Interviewer: Let's begin with an aromatic side chain, a tryptophan on a helix of the target, a bacterial methylated-DNA--[protein]-cysteine S-methyltransferase. The binder is a nanobody. Here are both sequences, numbered sequentially along each chain, so the nanobody numbers follow no antibody scheme.
Target: MDRSFDERVWQAVAQIPPGRLATYGQIAEAIGAYGCARQVGWALRRLPLPSEVPWQRVVNAKGCISLSLSREGSDWMQRDLLIAEGIPVDAQGRLPLAEFRWSPGASCGG
Starting nanobody: QVQLQESGGGLVQAGGSLRLSCAASGNTFSIYATGWYRQAPGKEREFVAGINSGGSIEYADSVKGRFTISRDNAKNTVYLQMNSLKPEDTAVYYCAVLVRLSGARLIWLLYWGQGTQVTVSS

Backbone model:
Amino acid sequence: MDRSFDERVWQAVAQIPPGRLATYGQIAEAIGAYGCARQVGWALRRLPLPSEVPWQRVVNAKGCISLSLSREGSDWMQRDLLIAEGIPVDAQGRLPLAEFRWSPGASCGG
Amino acid sequence: QVQLQESGGGLVQAGGSLRLSCAASGNTFSIYATGWYRQAPGKEREFVAGINSGGSIEYADSVKGRFTISRDNAKNTVYLQMNSLKPEDTAVYYCAVLVRLSGARLIWLLYWGQGTQVTVSS
Repeated sequence: MDRSFDERVWQAVAQIPPGRLATYGQIAEAIGAYGCARQVGWALRRLPLPSEVPWQRVVNAKGCISLSLSREGSDWMQRDLLIAEGIPVDAQGRLPLAEFRWSPGASCGG
Repeated sequence: QVQLQESGGGLVQAGGSLRLSCAASGNTFSIYATGWYRQAPGKEREFVAGINSGGSIEYADSVKGRFTISRDNAKNTVYLQMNSLKPEDTAVYYCAVLVRLSGARLIWLLYWGQGTQVTVSS
């Protein structure tokens, strides 16, 4: 287990603003690990809980929730959390990713 | 910080009933949602039932009509009444609690209990 990779993933996810979403690929890109979206998913599964890291805000590129803390696919808790943040998620875990996708801006100077 | 204590598990014959309890203690004032999950040996953990602060309830298809989730807010306890138990219900049952951290409006904490064993003999 590469703790440095996991911690970089968690730190990047912590930057996602409330009411916004990032894809696994965006997180991988943000930490310089291009093509490592699957590994980002595993890093999030290893997040020690409880945690303030907003794991619920990471979704797949198809606009579906796929991170499961229950390890059974789409998770009732992730769906319920996103709805509470104002992001509509249907019963099949689909959401309007384009409307809520985090875009840190062209300069990223922050 | 929240501590969770599951109880009510045990050995029961097929067709029997058990009532699981998930009692929360500590800083429980911001509990938003409570769910029950289960994990059988060699299988991944799966959702069973959940209830949120608005009273919305959801069940996994495999337990609908047999299990009932309920909440006693005065005791900070969520119950899972499990009727018509089958051997395939055998698993460790976990409760999980979502807490909205007071003073940090959009920060959520997820806590898991340690689990309680349910064994249904045929």
What surrounds that tryptophan?

Designer: It is the target's W76, beside M77, D80 and L81. Nearby are the hydrophobic L49 and W55 and the acidic E52 and E85. In the starting model, the nanobody's F47 and E58 rest against W76, while its long CDR3 covers much of the rest. All of this, the poses and the verdicts on binding alike, comes from structure prediction; nothing here has been measured.

Interviewer: Take G50P first, in CDR2. What does it do?

Designer: Computed binding goes down sharply, so the template stays as it is. The binder's G50 only grazes the target's W76, and with P50 the model gives no reliable placement, so contacts can't explain the drop. Proline restricts the backbone, which may disturb this loop.

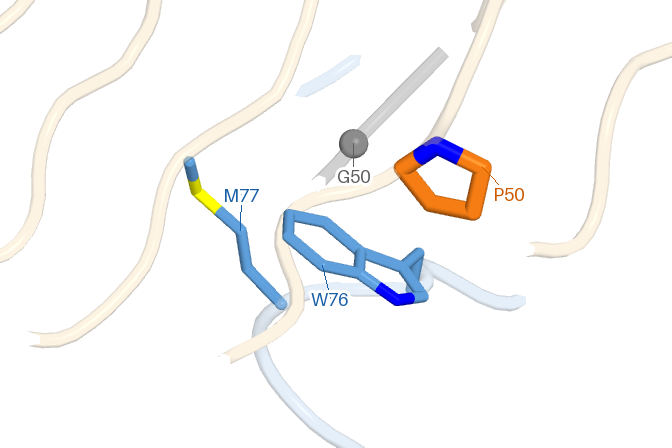
G50P laid onto the earlier design's pose, near target residues W76 and M77, with the old side chain gray, the new one orange and the target blue. In every panel, a dashed line is a polar contact in that particular model; the text goes by what most predictions agree on, which may be fewer bonds.

Interviewer: And A33L, in CDR1?

Designer: Computed binding goes up, and L33 joins the template. A33 makes only slight contact with the target's W76 and D80; L33 rests against M77 and D80. There is a cost: the binder's Y32 and N52 both lose hydrogen bonds to D80, though Y32 now reaches L81. The likely reason for the gain is that a larger hydrophobic side chain covers more of this greasy patch.

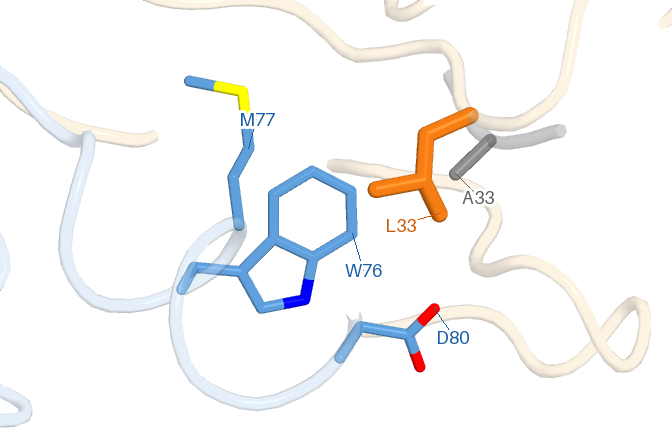
A33L beside target residues W76, M77 and D80.

Interviewer: Now L101R, in CDR3, on that template.

Designer: Computed binding holds about level, and the substitution is not kept. L101 lies against the target's E52. R101 stays there and adds a salt bridge, as opposite charges allow, while the binder's R105 loses a backbone hydrogen bond to R57. Those changes may roughly cancel.

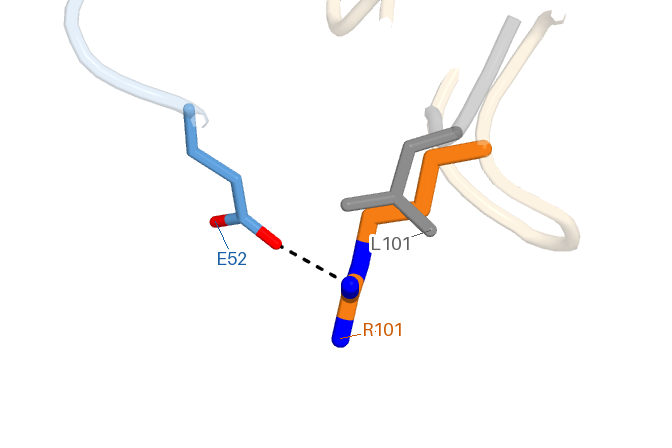
L101R beside target residue E52.

Interviewer: Next, three substitutions together: G50S in CDR2, with I107V and Y111N in CDR3.

Designer: Computed binding falls steeply, and the template is unchanged. Before the change, I107 sits against the target's E52 and Y111 against P50, with G50 barely reaching W76. The new design has no dependable pose, so its contacts can't be read. Nor can the loss be assigned to any one of the three.

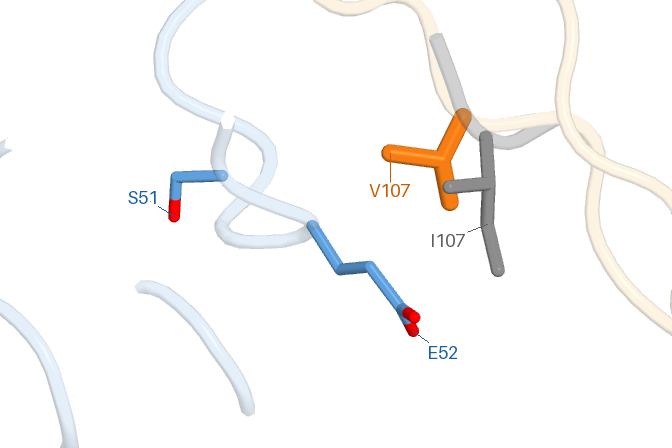
I107V, from the triple substitution, laid onto the earlier design's pose near target residues S51 and E52.

Interviewer: What about A104P, further back in CDR3?

Designer: No real change in computed binding, so the template stays. A104 has no steady contact with the target, and P104 only brushes P18. Elsewhere, the binder's W108 gains a hydrogen bond to E85, while L33 loses M77 and L101 loses E52. This mixed exchange fits a level result.

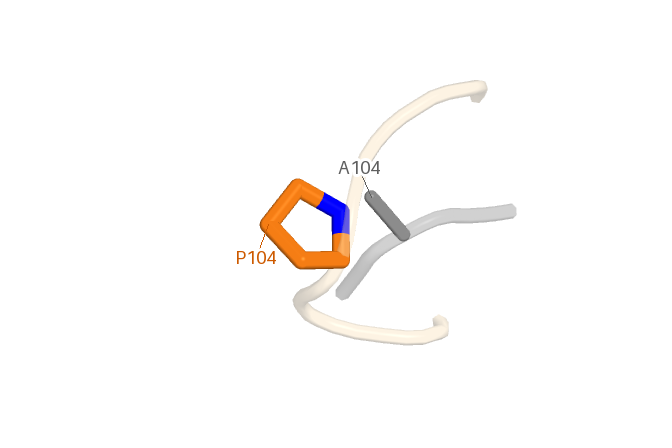
A104P, with no target residue close enough to be drawn.

Interviewer: Then I107Y, a single substitution in CDR3.

Designer: That one sends computed binding down a long way, and it is dropped. I107 packs against the target's E52, but Y107 has no trustworthy placement. Tyrosine is bulkier than isoleucine and may not fit here, though the contacts themselves can't confirm that.

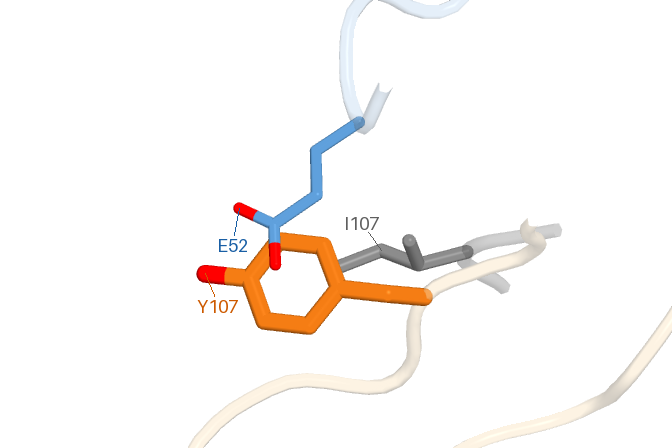
I107Y near target residue E52.

Interviewer: Back to position 101, with L101V.

Designer: Computed binding is essentially unchanged, and the template keeps L101. The shorter V101 scarcely reaches the target's E52, where L101 rests firmly. Meanwhile the binder's E58 forms a salt bridge with R79, which may make up for the lost packing.

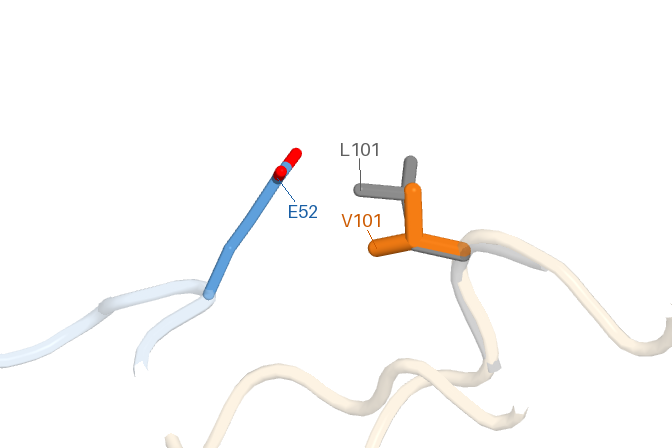
L101V near target residue E52.

Interviewer: And L106F, also in CDR3?

Designer: Again, computed binding stays where it was, and L106 remains in the template. It packs on the target's P18 and E85, and its backbone hydrogen-bonds to R57. F106 keeps the backbone bond and E85 but trades P18 for A84. One hydrophobic side chain seems to stand in for another.

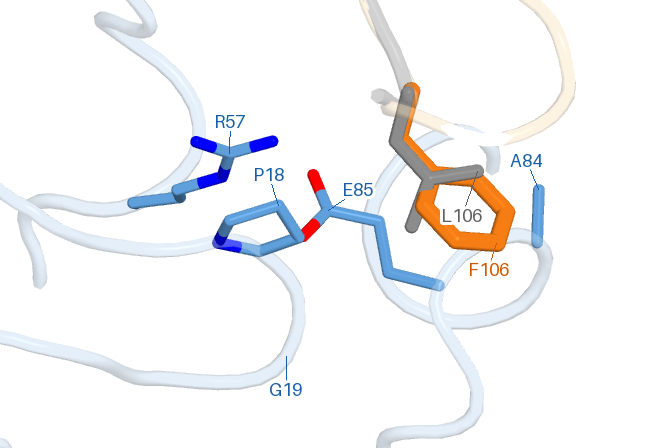
L106F among target residues P18, G19, R57, A84 and E85.

Interviewer: Another CDR3 trio: I107K, L109N and Y111M.

Designer: Computed binding drops heavily, so none is carried forward. In the template, I107 meets the target's E52, L109 spans P50, S51 and E52, and Y111 covers P50. No new contact can be trusted in this design. Swapping L109 for a polar asparagine may weaken the packing, but the trio can't be separated.

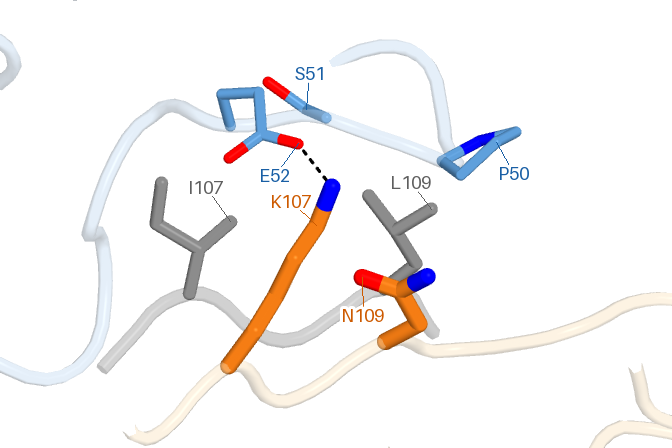
I107K and L109N near target residues P50, S51 and E52.

Interviewer: L110P, on its own?

Designer: Computed binding plunges, and the template keeps L110. That leucine packs on the target's L49 and M77. P110 has no confident position, so the model shows no replacement contact. Proline's rigidity may be a poor match for this part of the loop.

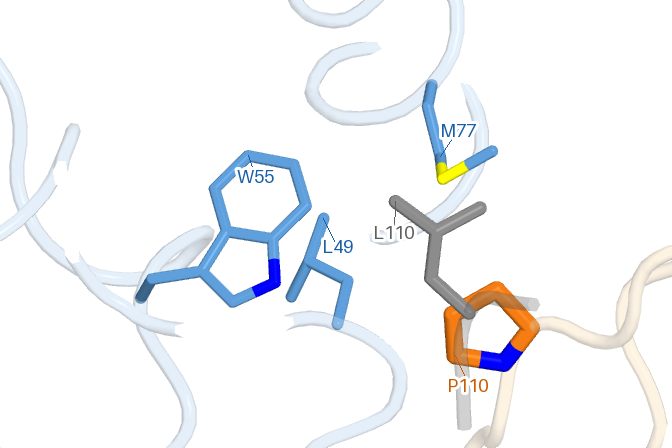
L110P near target residues L49, W55 and M77.

Interviewer: Now F29S in CDR1 goes in with L98V and L101R in CDR3.

Designer: Computed binding goes up, and all three enter the template. Neither F29 nor S29 steadily touches the target. V98 keeps the packing of L98 on M77 and L81, while R101 exchanges packing on E52 for a salt bridge. Nearby, the binder's W108 gains a hydrogen bond to E85, and L33 reaches L81. Some contacts are lost too, including a hydrogen bond from E58 to W76. L101R alone was level earlier, so it can't simply be given the credit; the contributions of F29S and L98V are not isolated.

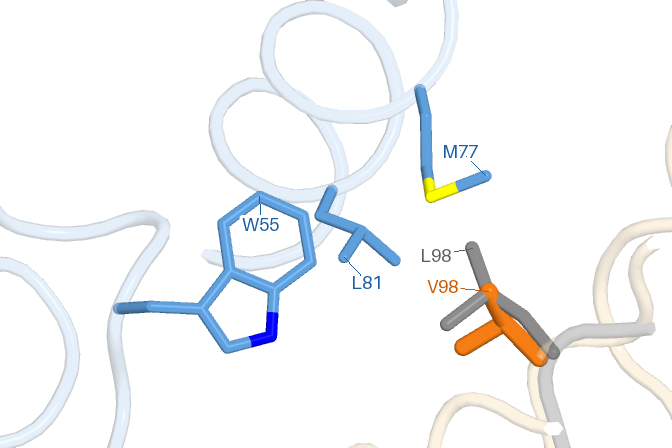
L98V, from the triple substitution, among target residues W55, M77 and L81.

Interviewer: With that template, try G50R, L109H and Y111D.

Designer: Computed binding goes down dramatically, and the template stands. G50 barely reaches the target's W76, L109 packs on S51 and E52, and Y111 covers P50. The variant's pose is too uncertain to show what replaces them. Y111D puts a charge where an aromatic ring met a proline, which may hurt, but the other two changes could matter as much.

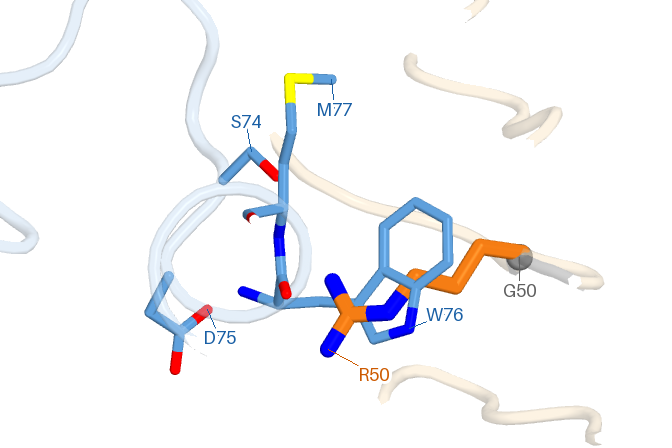
G50R, from the triple substitution, laid onto the earlier design's pose near target residues S74, D75, W76 and M77.

Interviewer: E58Y, in CDR2?

Designer: Computed binding barely moves, so E58 stays. It packs on the target's W76 and forms a salt bridge with R79. Y58 keeps the packing but, being uncharged, loses the salt bridge. The binder's W112 gains M77 while L110 loses W55, so the overall balance may be close to even.

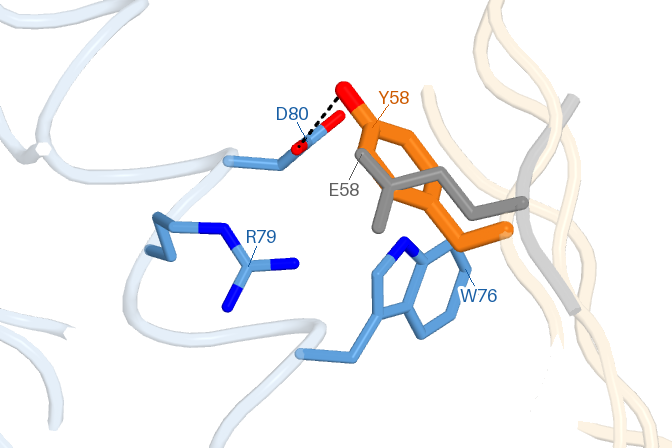
E58Y among target residues W76, R79 and D80.

Interviewer: Next, T34L in CDR1 with W108Y and Y111F in CDR3.

Designer: Computed binding goes down, clearly but without collapsing, and the template is kept. Position 34 only grazes the target's W76 either way, and F111 still packs on P50 as Y111 did. W108 packs on L81 and A84 and hydrogen-bonds to E85; Y108 keeps only L81. The smaller ring may cover less, though this trio doesn't prove that W108Y is to blame.

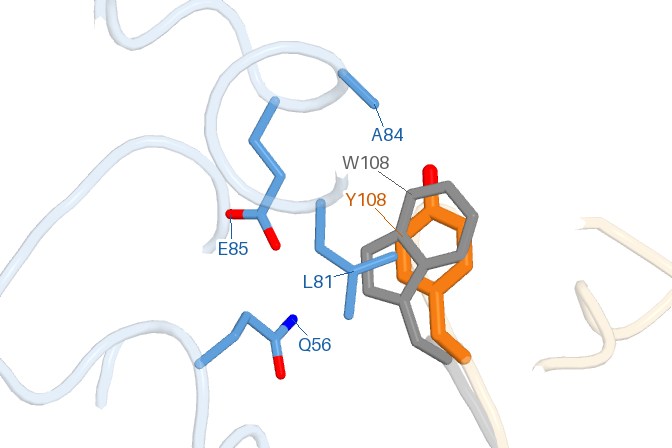
W108Y, from the triple substitution, among target residues Q56, L81, A84 and E85.

Interviewer: What if the side chain at 33 is removed, with L33G?

Designer: Computed binding goes down, and L33 stays. The leucine packs on the target's W76, M77, D80 and L81; G33 has no steady contact with any of them. Y32 regains D80, and R105 forms a salt bridge with E52, but these gains don't appear to compensate for the missing hydrophobic side chain.

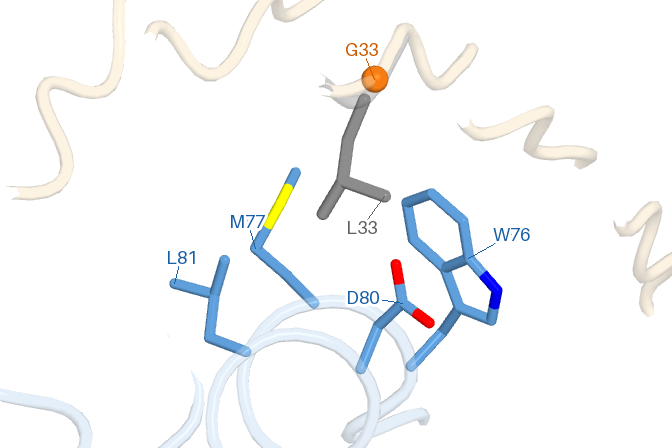
L33G among target residues W76, M77, D80 and L81.

Interviewer: And L110N?

Designer: Computed binding declines, so L110 remains. It packs on the target's L49, W55 and M77, whereas N110 holds on to L49 alone. A polar side chain is probably a weaker partner for this hydrophobic group.

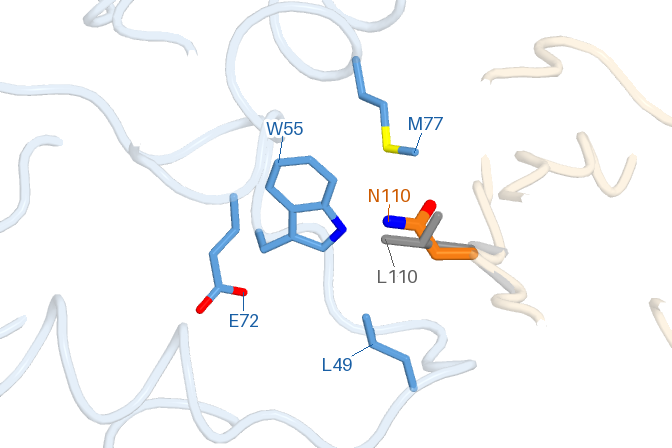
L110N among target residues L49, W55, E72 and M77.

Interviewer: Then L33Y and T34D in CDR1, together with L110E in CDR3.

Designer: Computed binding falls very far, and the template is untouched. L33 and L110 hold the hydrophobic contacts just described, while T34 grazes W76. The new pose can't be relied on. A charge at 110 may suit that greasy pocket badly, but the three effects remain tangled.

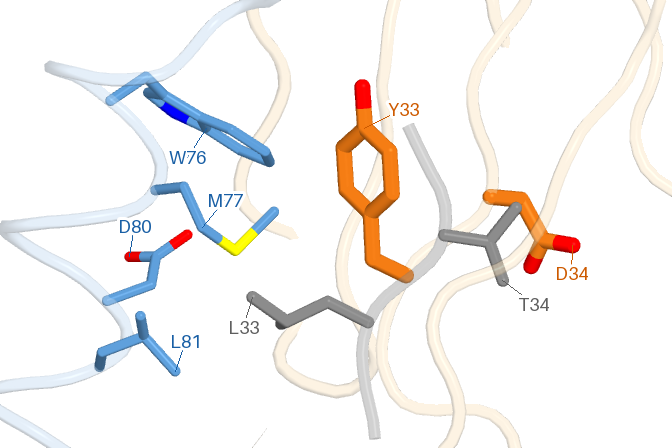
L33Y and T34D, from the triple substitution, near target residues W76, M77, D80 and L81.

Interviewer: Which design does the template end on?

Designer: The one carrying F29S, A33L, L98V and L101R. Its computed binding is far above the starting design's, and its predicted interface is confident.
Final nanobody: QVQLQESGGGLVQAGGSLRLSCAASGNTSSIYLTGWYRQAPGKEREFVAGINSGGSIEYADSVKGRFTISRDNAKNTVYLQMNSLKPEDTAVYYCAVVVRRSGARLIWLLYWGQGTQVTVSS

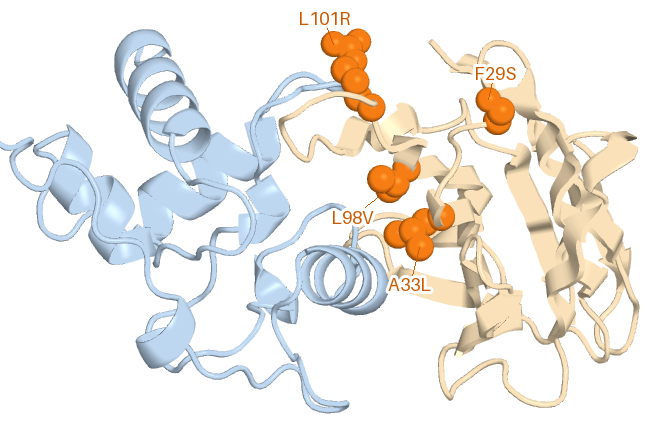
The whole final complex, with the target pale blue, the nanobody pale orange and the side chains that differ from the start shown as orange spheres.

Interviewer: So what does this target want from a binder?

Designer: The predictions favor a hydrophobic side chain at 33, against W76, M77, D80 and L81: leucine beats both alanine and glycine there. At 110 they favor leucine, facing L49, W55 and M77, over asparagine or proline. They also favor keeping I107 beside E52, since tyrosine alone costs a great deal.

Other positions look more tolerant. Leucine, valine and arginine at 101 come out level when compared singly, although arginine adds a salt bridge with E52. Phenylalanine can replace L106, and tyrosine can replace E58, without much predicted change.

Avoid proline at G50; serine and arginine there appear only in failing combinations, so their own effects are unknown. Keeping L109 and Y111 against the stretch from P50 to E52, and W108 against L81, A84 and E85, is sensible but less certain, because those positions were never changed alone.